Nanobody edits against a YozE SAM-like domain-containing protein

A tryptophan on a helix is the landmark of this site on a YozE SAM-like domain-containing protein from Candidatus Collierbacteria. The target may be one domain of that protein, and the binder is a 124-residue nanobody. Nothing here is measured in a lab: every structure and outcome is a computer model's prediction.

Target sequence: MSDLDYLNFSTDLKRIALWLADGNEPLADKFIEINKRKFENDNRVVGKKKVGEWLRRVSEYKARGWKSAEDALTLSVLLKNRFTL

Starting nanobody: QVQLQESGGGLVQAGGSLRLSCAASGRTDSLAMMGWFRQAPGKEREFVAAVSRKRGSTYYADSVKGRFTISRDNAKNTVFLQMNSLKPEDTAVYYCAGFEVDPNDDEITFYGYWGKGTQVTVSS

Predicted structure:
Amino acid sequence: MSDLDYLNFSTDLKRIALWLADGNEPLADKFIEINKRKFENDNRVVGKKKVGEWLRRVSEYKARGWKSAEDALTLSVLLKNRFTL
Amino acid sequence: QVQLQESGGGLVQAGGSLRLSCAASGRTDSLAMMGWFRQAPGKEREFVAAVSRKRGSTYYADSVKGRFTISRDNAKNTVFLQMNSLKPEDTAVYYCAGFEVDPNDDEITFYGYWGKGTQVTVSS
């Protein structure tokens, strides 16, 4: 995955976090699914977890509530900070 | 700001029911979600249930799904947790919680508001 791929993921995660906080499941699910195609098996470690593990925690929002929104925002910030010059 | 006050905790036999209430006051329209967390002695606080303000979407931890029901009153300032088929492992302090999102695109910030908690004890 390129630096740009991670920065685009960071942007999507910011949007996902807001949609999850509002309960906008159709939009959140759409963008979670788009990013699963690239990142669900990504083993790069960011913030003490694999990127794929972060995404799994975000996707489980129905059982985790707003903790998944918090995780999406956290990963968004970590990716932005790691891959921005 | 937002203040949250729980009520309805108590002692109940296994298999019994309780209904918790949480009254929100202050800038309650700023909350994106309200819900419940619980903490048993020696354990980390865990998510129980939540409901979103705008869409009314509900979310439940796997351990309570099918037994607990979260709802809000019409004014959306009070949330309820109907707890059925209670088990001893449901024994905990139950915290009402609110979740606010600052919509600033440059610096999204999440704020959590917490009640003082209400004890639920389920005897075997």

Numbering runs sequentially along each chain, with no antibody scheme. The tryptophan is target W66, and binder M33, F37, A50, A97 and F99 surround it. Every edit is in the binder, and each variant is compared with its parent, the best design so far.

In CDR3, F110 rests on target A17, A69, E70 and L73. What happens with F to L at position 110?

Result: The variant is less likely to bind, by the model. Leucine keeps only target E70 and L73, and binder F99 loses target E70. The shorter side chain probably cannot reach the alanines.

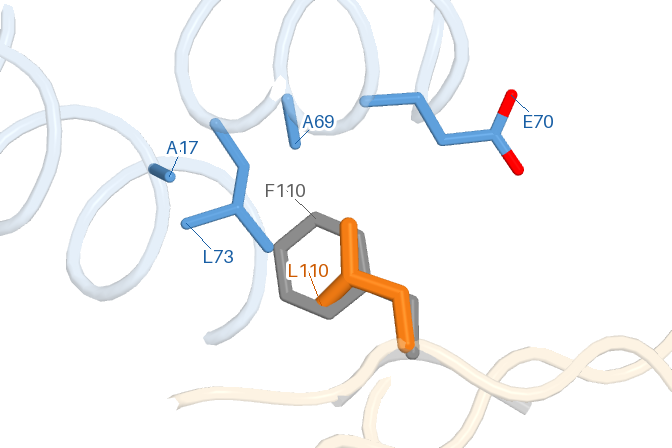
F to L at position 110 beside target A17, A69, E70 and L73, with the old side chain gray, the new one orange and target residues blue. Throughout, dashed lines are the polar contacts of just the one model drawn; some don't hold up in repeat predictions, and the text doesn't count them.

What about F to W at position 110, facing the same target patch?

Result: Binding becomes far less likely, by the model, which finds no reliable pose. The double ring may be too bulky for this space.

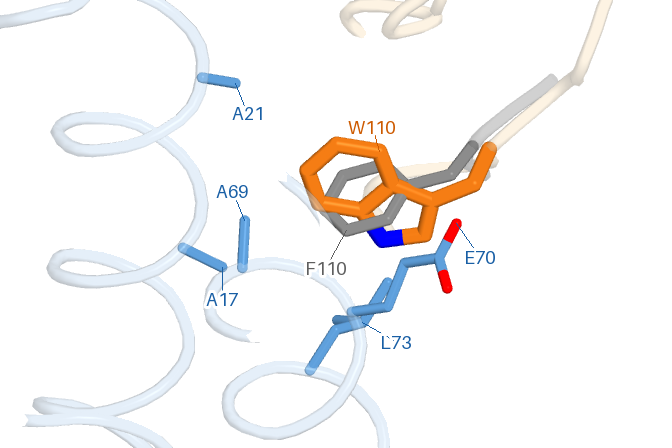
F to W at position 110, with target A17, A21, A69, E70 and L73.

S57 in CDR2 hydrogen-bonds to the backbone of target G23, and F99 in CDR3 contacts target A21, W66, A69 and E70. What follows from S to Y at position 57 with F to I at position 99?

Result: The model rates this variant far less likely to bind and cannot place it confidently. Tyrosine could crowd the target loop, or isoleucine could fit poorly beside target W66; the pair cannot separate these possibilities.

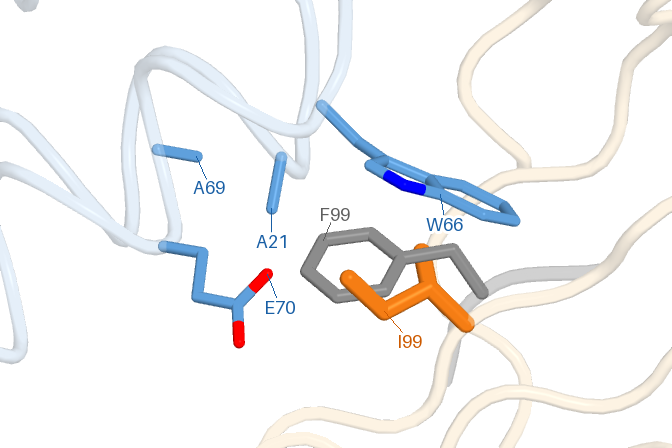
F to I at position 99, with target A21, W66, A69 and E70.

A32 in CDR1 touches target A21, while F110 covers the patch around target A69. How does A to G at position 32 fare with F to M at position 110?

Result: It is far less likely to bind, by the model, and its pose is uncertain. Glycine removes a methyl group and may loosen CDR1, but neither edit is isolated here.

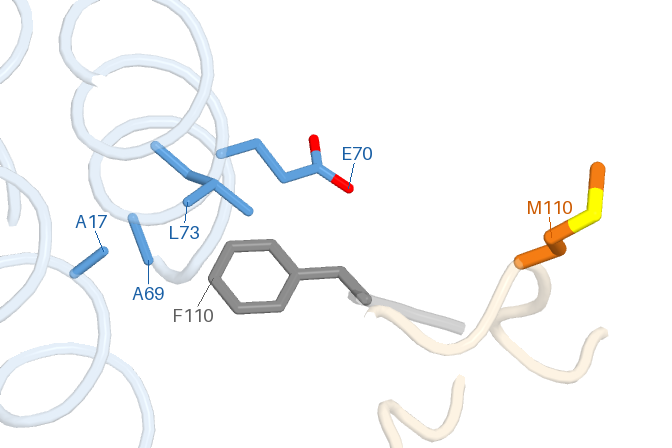
F to M at position 110, overlaid on the parent's pose, with target A17, A69, E70 and L73.

I108 in CDR3 lies against target K14, L18 and L73. What does I to L at position 108 do?

Result: The predicted chance of binding falls. Leucine touches the same residues, so the contacts do not explain why. Isoleucine's branching near the backbone may suit the loop better.

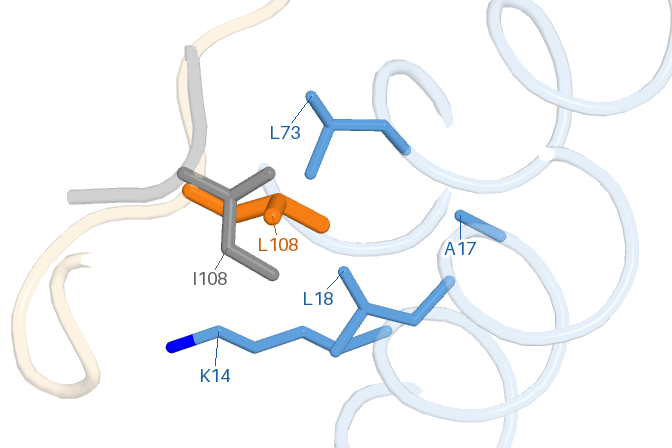
I to L at position 108, with target K14, A17, L18 and L73.

A32 touches target A21, and R55 in CDR2 leans on target G23 and N24. What comes of A to R at position 32 with R to V at position 55?

Result: The variant is more likely to bind, by the model, and becomes the parent. R32 forms a salt bridge with target D22, while V55 only grazes target D22 and G23. The charge pair is a plausible cause, though the edits share the credit.

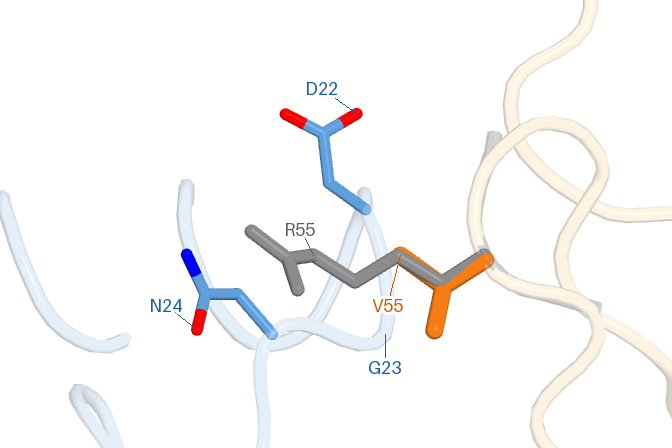
R to V at position 55, with target D22, G23 and N24.

G98 in CDR3 makes faint contact with target W66. What is the effect of G to D at position 98?

Result: By the model, binding is far less likely, and no dependable pose emerges. Aspartate may put a charge in a cramped spot or disturb a backbone shape that needs glycine.

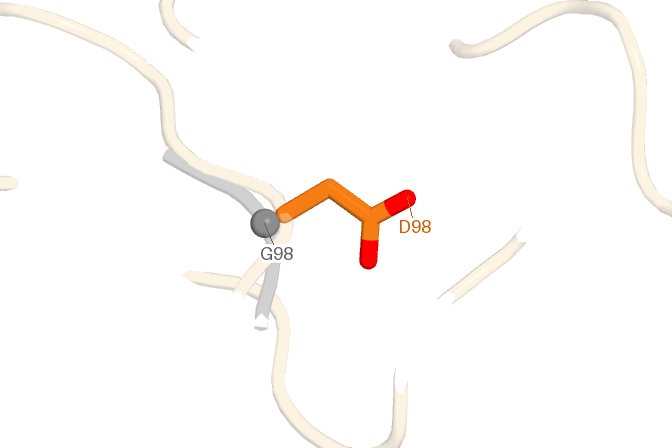
G to D at position 98, overlaid on the parent's pose, with no target residue close enough to be drawn.

V55 lightly brushes target D22 and G23. How does V to Y at position 55 compare?

Result: The model finds it more likely to bind, and the edit is carried forward. Y55 lies against target D22 and N24. Binder S52 gains a hydrogen bond to the target D22 backbone, and binder K54 and S57 settle against target D22 and G23, respectively, although binder F110 loses target A17. The broad ring probably helps seat CDR2 on this turn.

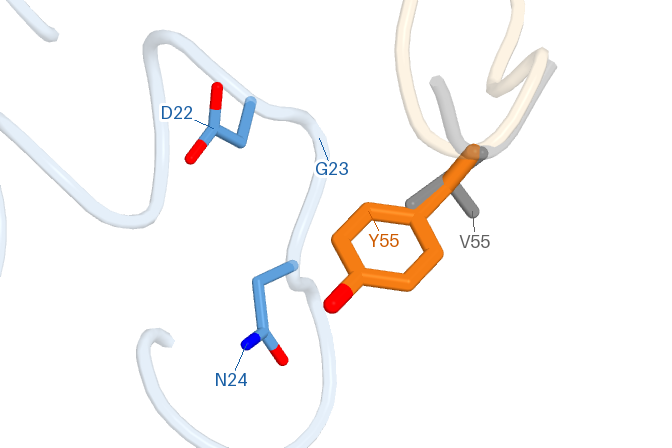
V to Y at position 55, with target D22, G23 and N24.

R32 now touches target A21 and both packs and pairs with target D22, while F99 contacts target A21, W66, A69 and E70. What happens with R to K at position 32 and F to Y at position 99?

Result: This pair is far less likely to bind, by the model. K32 keeps the salt bridge but stops packing on target D22, and Y99 loses target A21 and A69. Target E25 trades its hydrogen bond from binder Y59 to S57, and binder Y55 gains a backbone bond with target D22. Either edit could be shifting the fit.

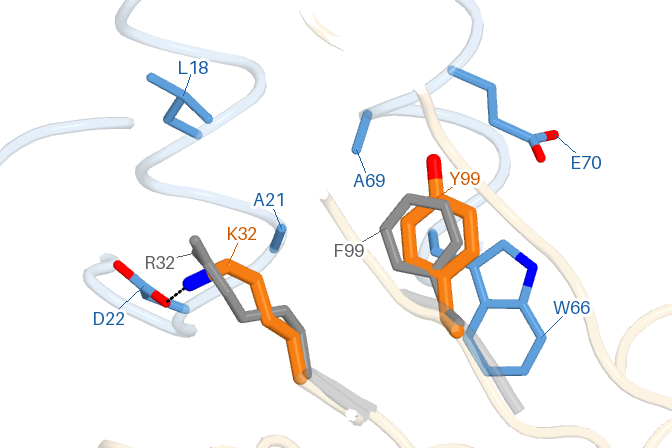
F to Y at position 99 and R to K at position 32, with target A21, D22, W66, A69 and E70.

S52 in CDR2 bonds to the target D22 backbone, and F110 touches target A69, E70 and L73. What about S to K at position 52 with F to M at position 110?

Result: Predicted binding is far less likely, with no trustworthy pose. Lysine may be too long to replace serine's close hydrogen bond, but this variant alone cannot assign blame.

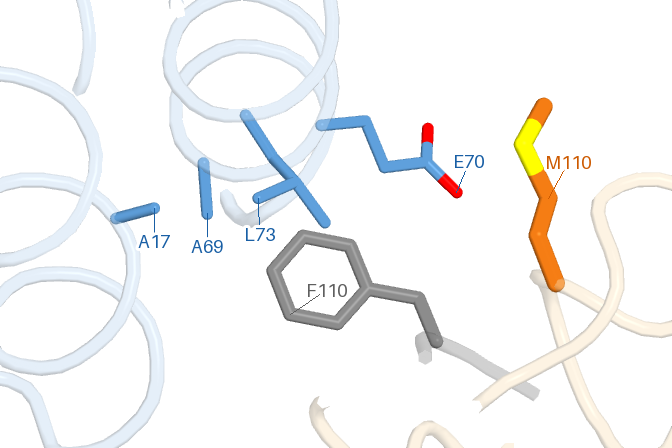
F to M at position 110, overlaid on the parent's pose, with target A17, A69, E70 and L73.

M33 in CDR1 nestles against target A21 and W66. What does M to Q at position 33 bring?

Result: The variant is about as likely to bind, by the model, and the parent stays. Q33 still touches target W66 and hydrogen-bonds to the backbone of target L20 and A21. These bonds may merely repay the cost of burying a polar group.

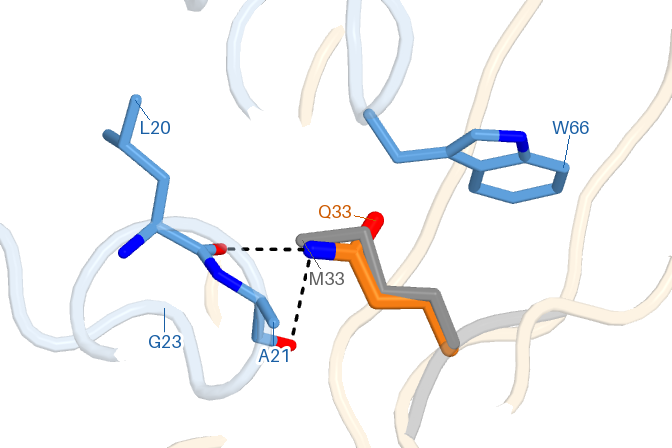
M to Q at position 33, with target L20, A21, G23 and W66.

G112 in CDR3 has no lasting contact with the target. What follows from G to T at position 112?

Result: Binding is more likely, by the model, and this variant becomes the parent. T112 hydrogen-bonds to target W66, and binder F110 regains target A17, while binder K54 loses target D22. Threonine plausibly supplies a partner for the tryptophan's ring NH and may also steady the loop.

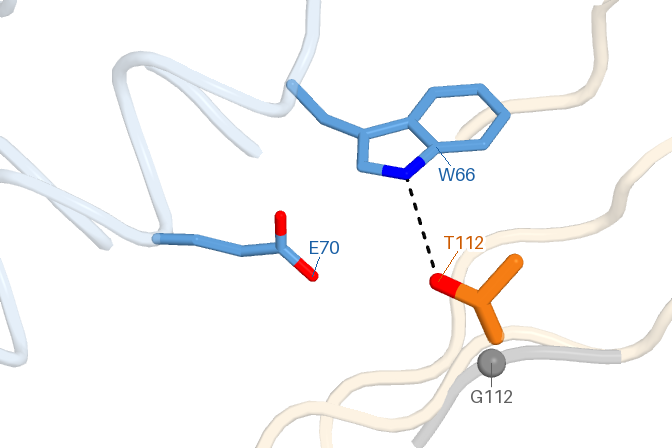
G to T at position 112, with target W66 and E70.

F99 still spans target A21, W66, A69 and E70. How does F to L at position 99 fare?

Result: The modelled chance of binding is about unchanged, so the edit is not kept. Leucine retains only target A21 and W66, suggesting that nonpolar cover there matters most. At target D22, binder K54 gains packing and binder R32 loses it.

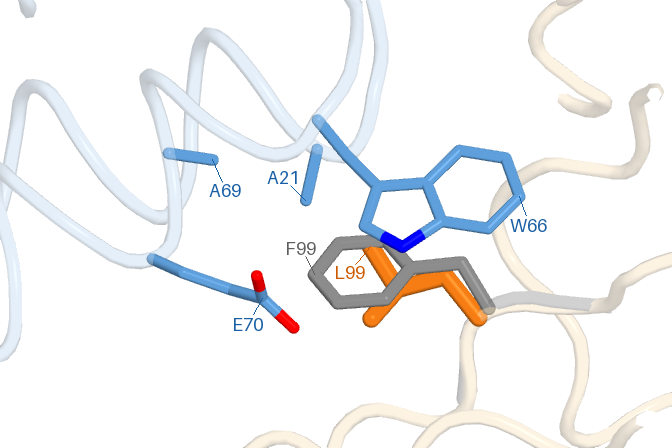
F to L at position 99, with target A21, W66, A69 and E70.

F99 sits against target W66, and the backbone of D105 in CDR3 hydrogen-bonds to target K14. What comes of F to S at position 99 with D to Y at position 105?

Result: The variant is far less likely to bind, by the model, and has no convincing pose. Serine would strip nonpolar cover from the tryptophan, and tyrosine removes a negative charge near target K14. Either may contribute.

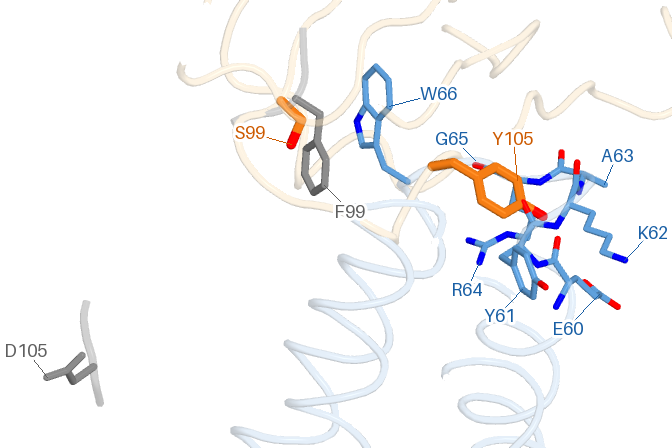
F to S at position 99 and D to Y at position 105, overlaid on the parent's pose, with target residues E60 through W66.

Y59 in CDR2 hydrogen-bonds to target E25 and lies against target E25, Y61 and K62. What does Y to L at position 59 do?

Result: The model judges binding far less likely and settles on no firm pose. Leucine lacks both the hydroxyl and the flat ring, and this partly polar surface probably benefits from their combination.

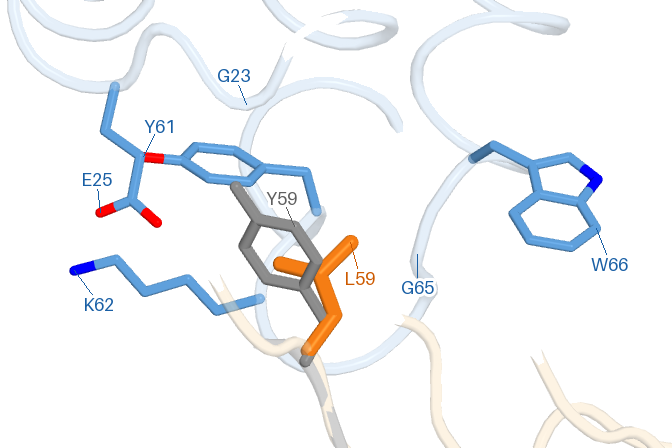
Y to L at position 59, overlaid on the parent's pose, with target E25, Y61, K62 and W66.

F110 again covers target A17, A69, E70 and L73. What happens with F to M at position 110 alone?

Result: It is about as likely to bind, by the model, and the parent stands. Methionine keeps those contacts, while binder K54 and T112 add packing on target D22 and W66, respectively. Its flexible chain apparently reaches where leucine cannot. This casts suspicion on the accompanying edits at positions 32 and 52 in the earlier pairs, although those had different parents.

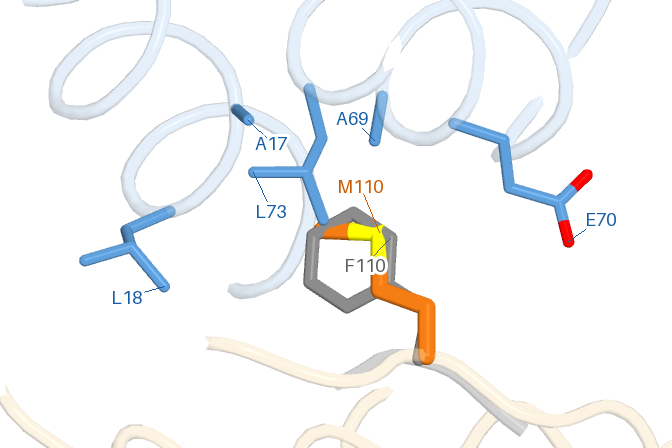
F to M at position 110, with target A17, L18, A69, E70 and L73.

M34 in CDR1 only skims target W66. What is the effect of M to L at position 34?

Result: The predicted likelihood of binding holds about level, and the edit is set aside. L34 is equally marginal, probably because this position mainly serves the nanobody's core. Binder K54 and T112 again add packing on target D22 and W66.

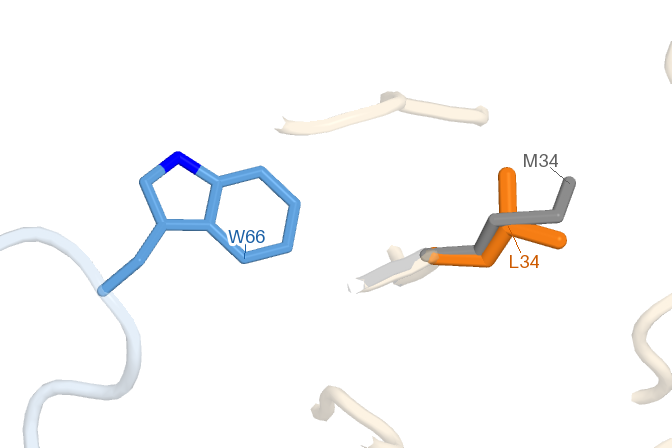
M to L at position 34, with target W66.

With M34 skimming target W66 and F99 on target A21, W66, A69 and E70, how does M to I at position 34 fare with F to Y at position 99?

Result: The variant is less likely to bind, by the model. I34 remains marginal, and Y99 loses target A69. Binder T112 loses its bond to target W66 and binder F110 loses target A17, though binder Y55 gains target G23. Both variants containing Y99 fall behind, hinting that its hydroxyl fits poorly, but neither isolates it.

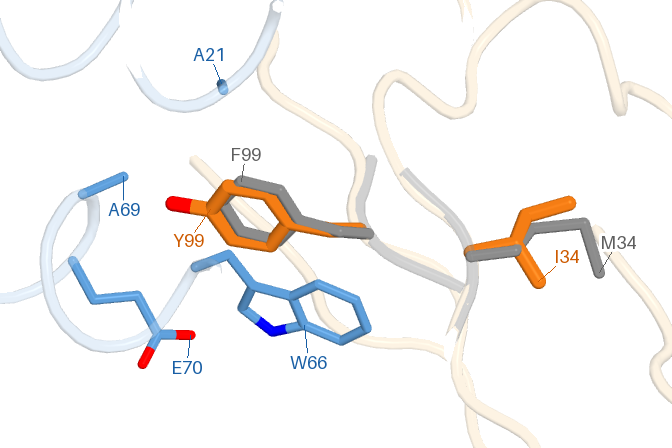
F to Y at position 99 and M to I at position 34, with target A21, W66, A69 and E70.

The best design carries A to R at position 32, R to Y at position 55 by way of valine, and G to T at position 112. By the model, it is far more likely to bind than the start, and its interface is confidently predicted.

Final nanobody: QVQLQESGGGLVQAGGSLRLSCAASGRTDSLRMMGWFRQAPGKEREFVAAVSRKYGSTYYADSVKGRFTISRDNAKNTVFLQMNSLKPEDTAVYYCAGFEVDPNDDEITFYTYWGKGTQVTVSS

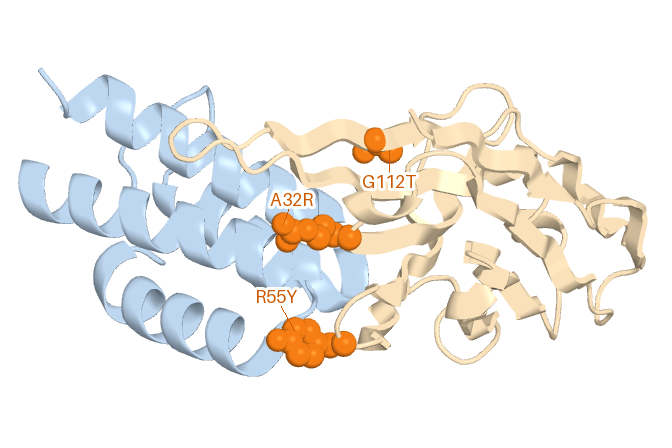
The final complex, with the target pale blue, the binder pale orange and side chains that differ from the start as orange spheres.

The predictions favor a largely nonpolar enclosure for target W66, built from binder M33, F37, A50, A97 and F99, with T112 adding a hydrogen bond. Glutamine is tolerated at 33 and leucine at 99. Along the neighboring helical surface, they favor isoleucine at binder position 108 and phenylalanine or methionine at 110.

Around target D22 to E25, they favor polar partners and rings: binder R32 for the salt bridge, S52 and S57 for backbone hydrogen bonds, and tyrosines at 55 and 59. Binder F47 and Y60 hold the stretch from target K62 to G65, though neither is tested.

The predictions argue against aspartate at binder position 98, leucine at 59 or 108, and leucine or tryptophan at 110. Bulky replacements for the serines, glycine or lysine at 32, and tyrosine, isoleucine or serine at 99 call for caution, but that evidence comes only from paired edits.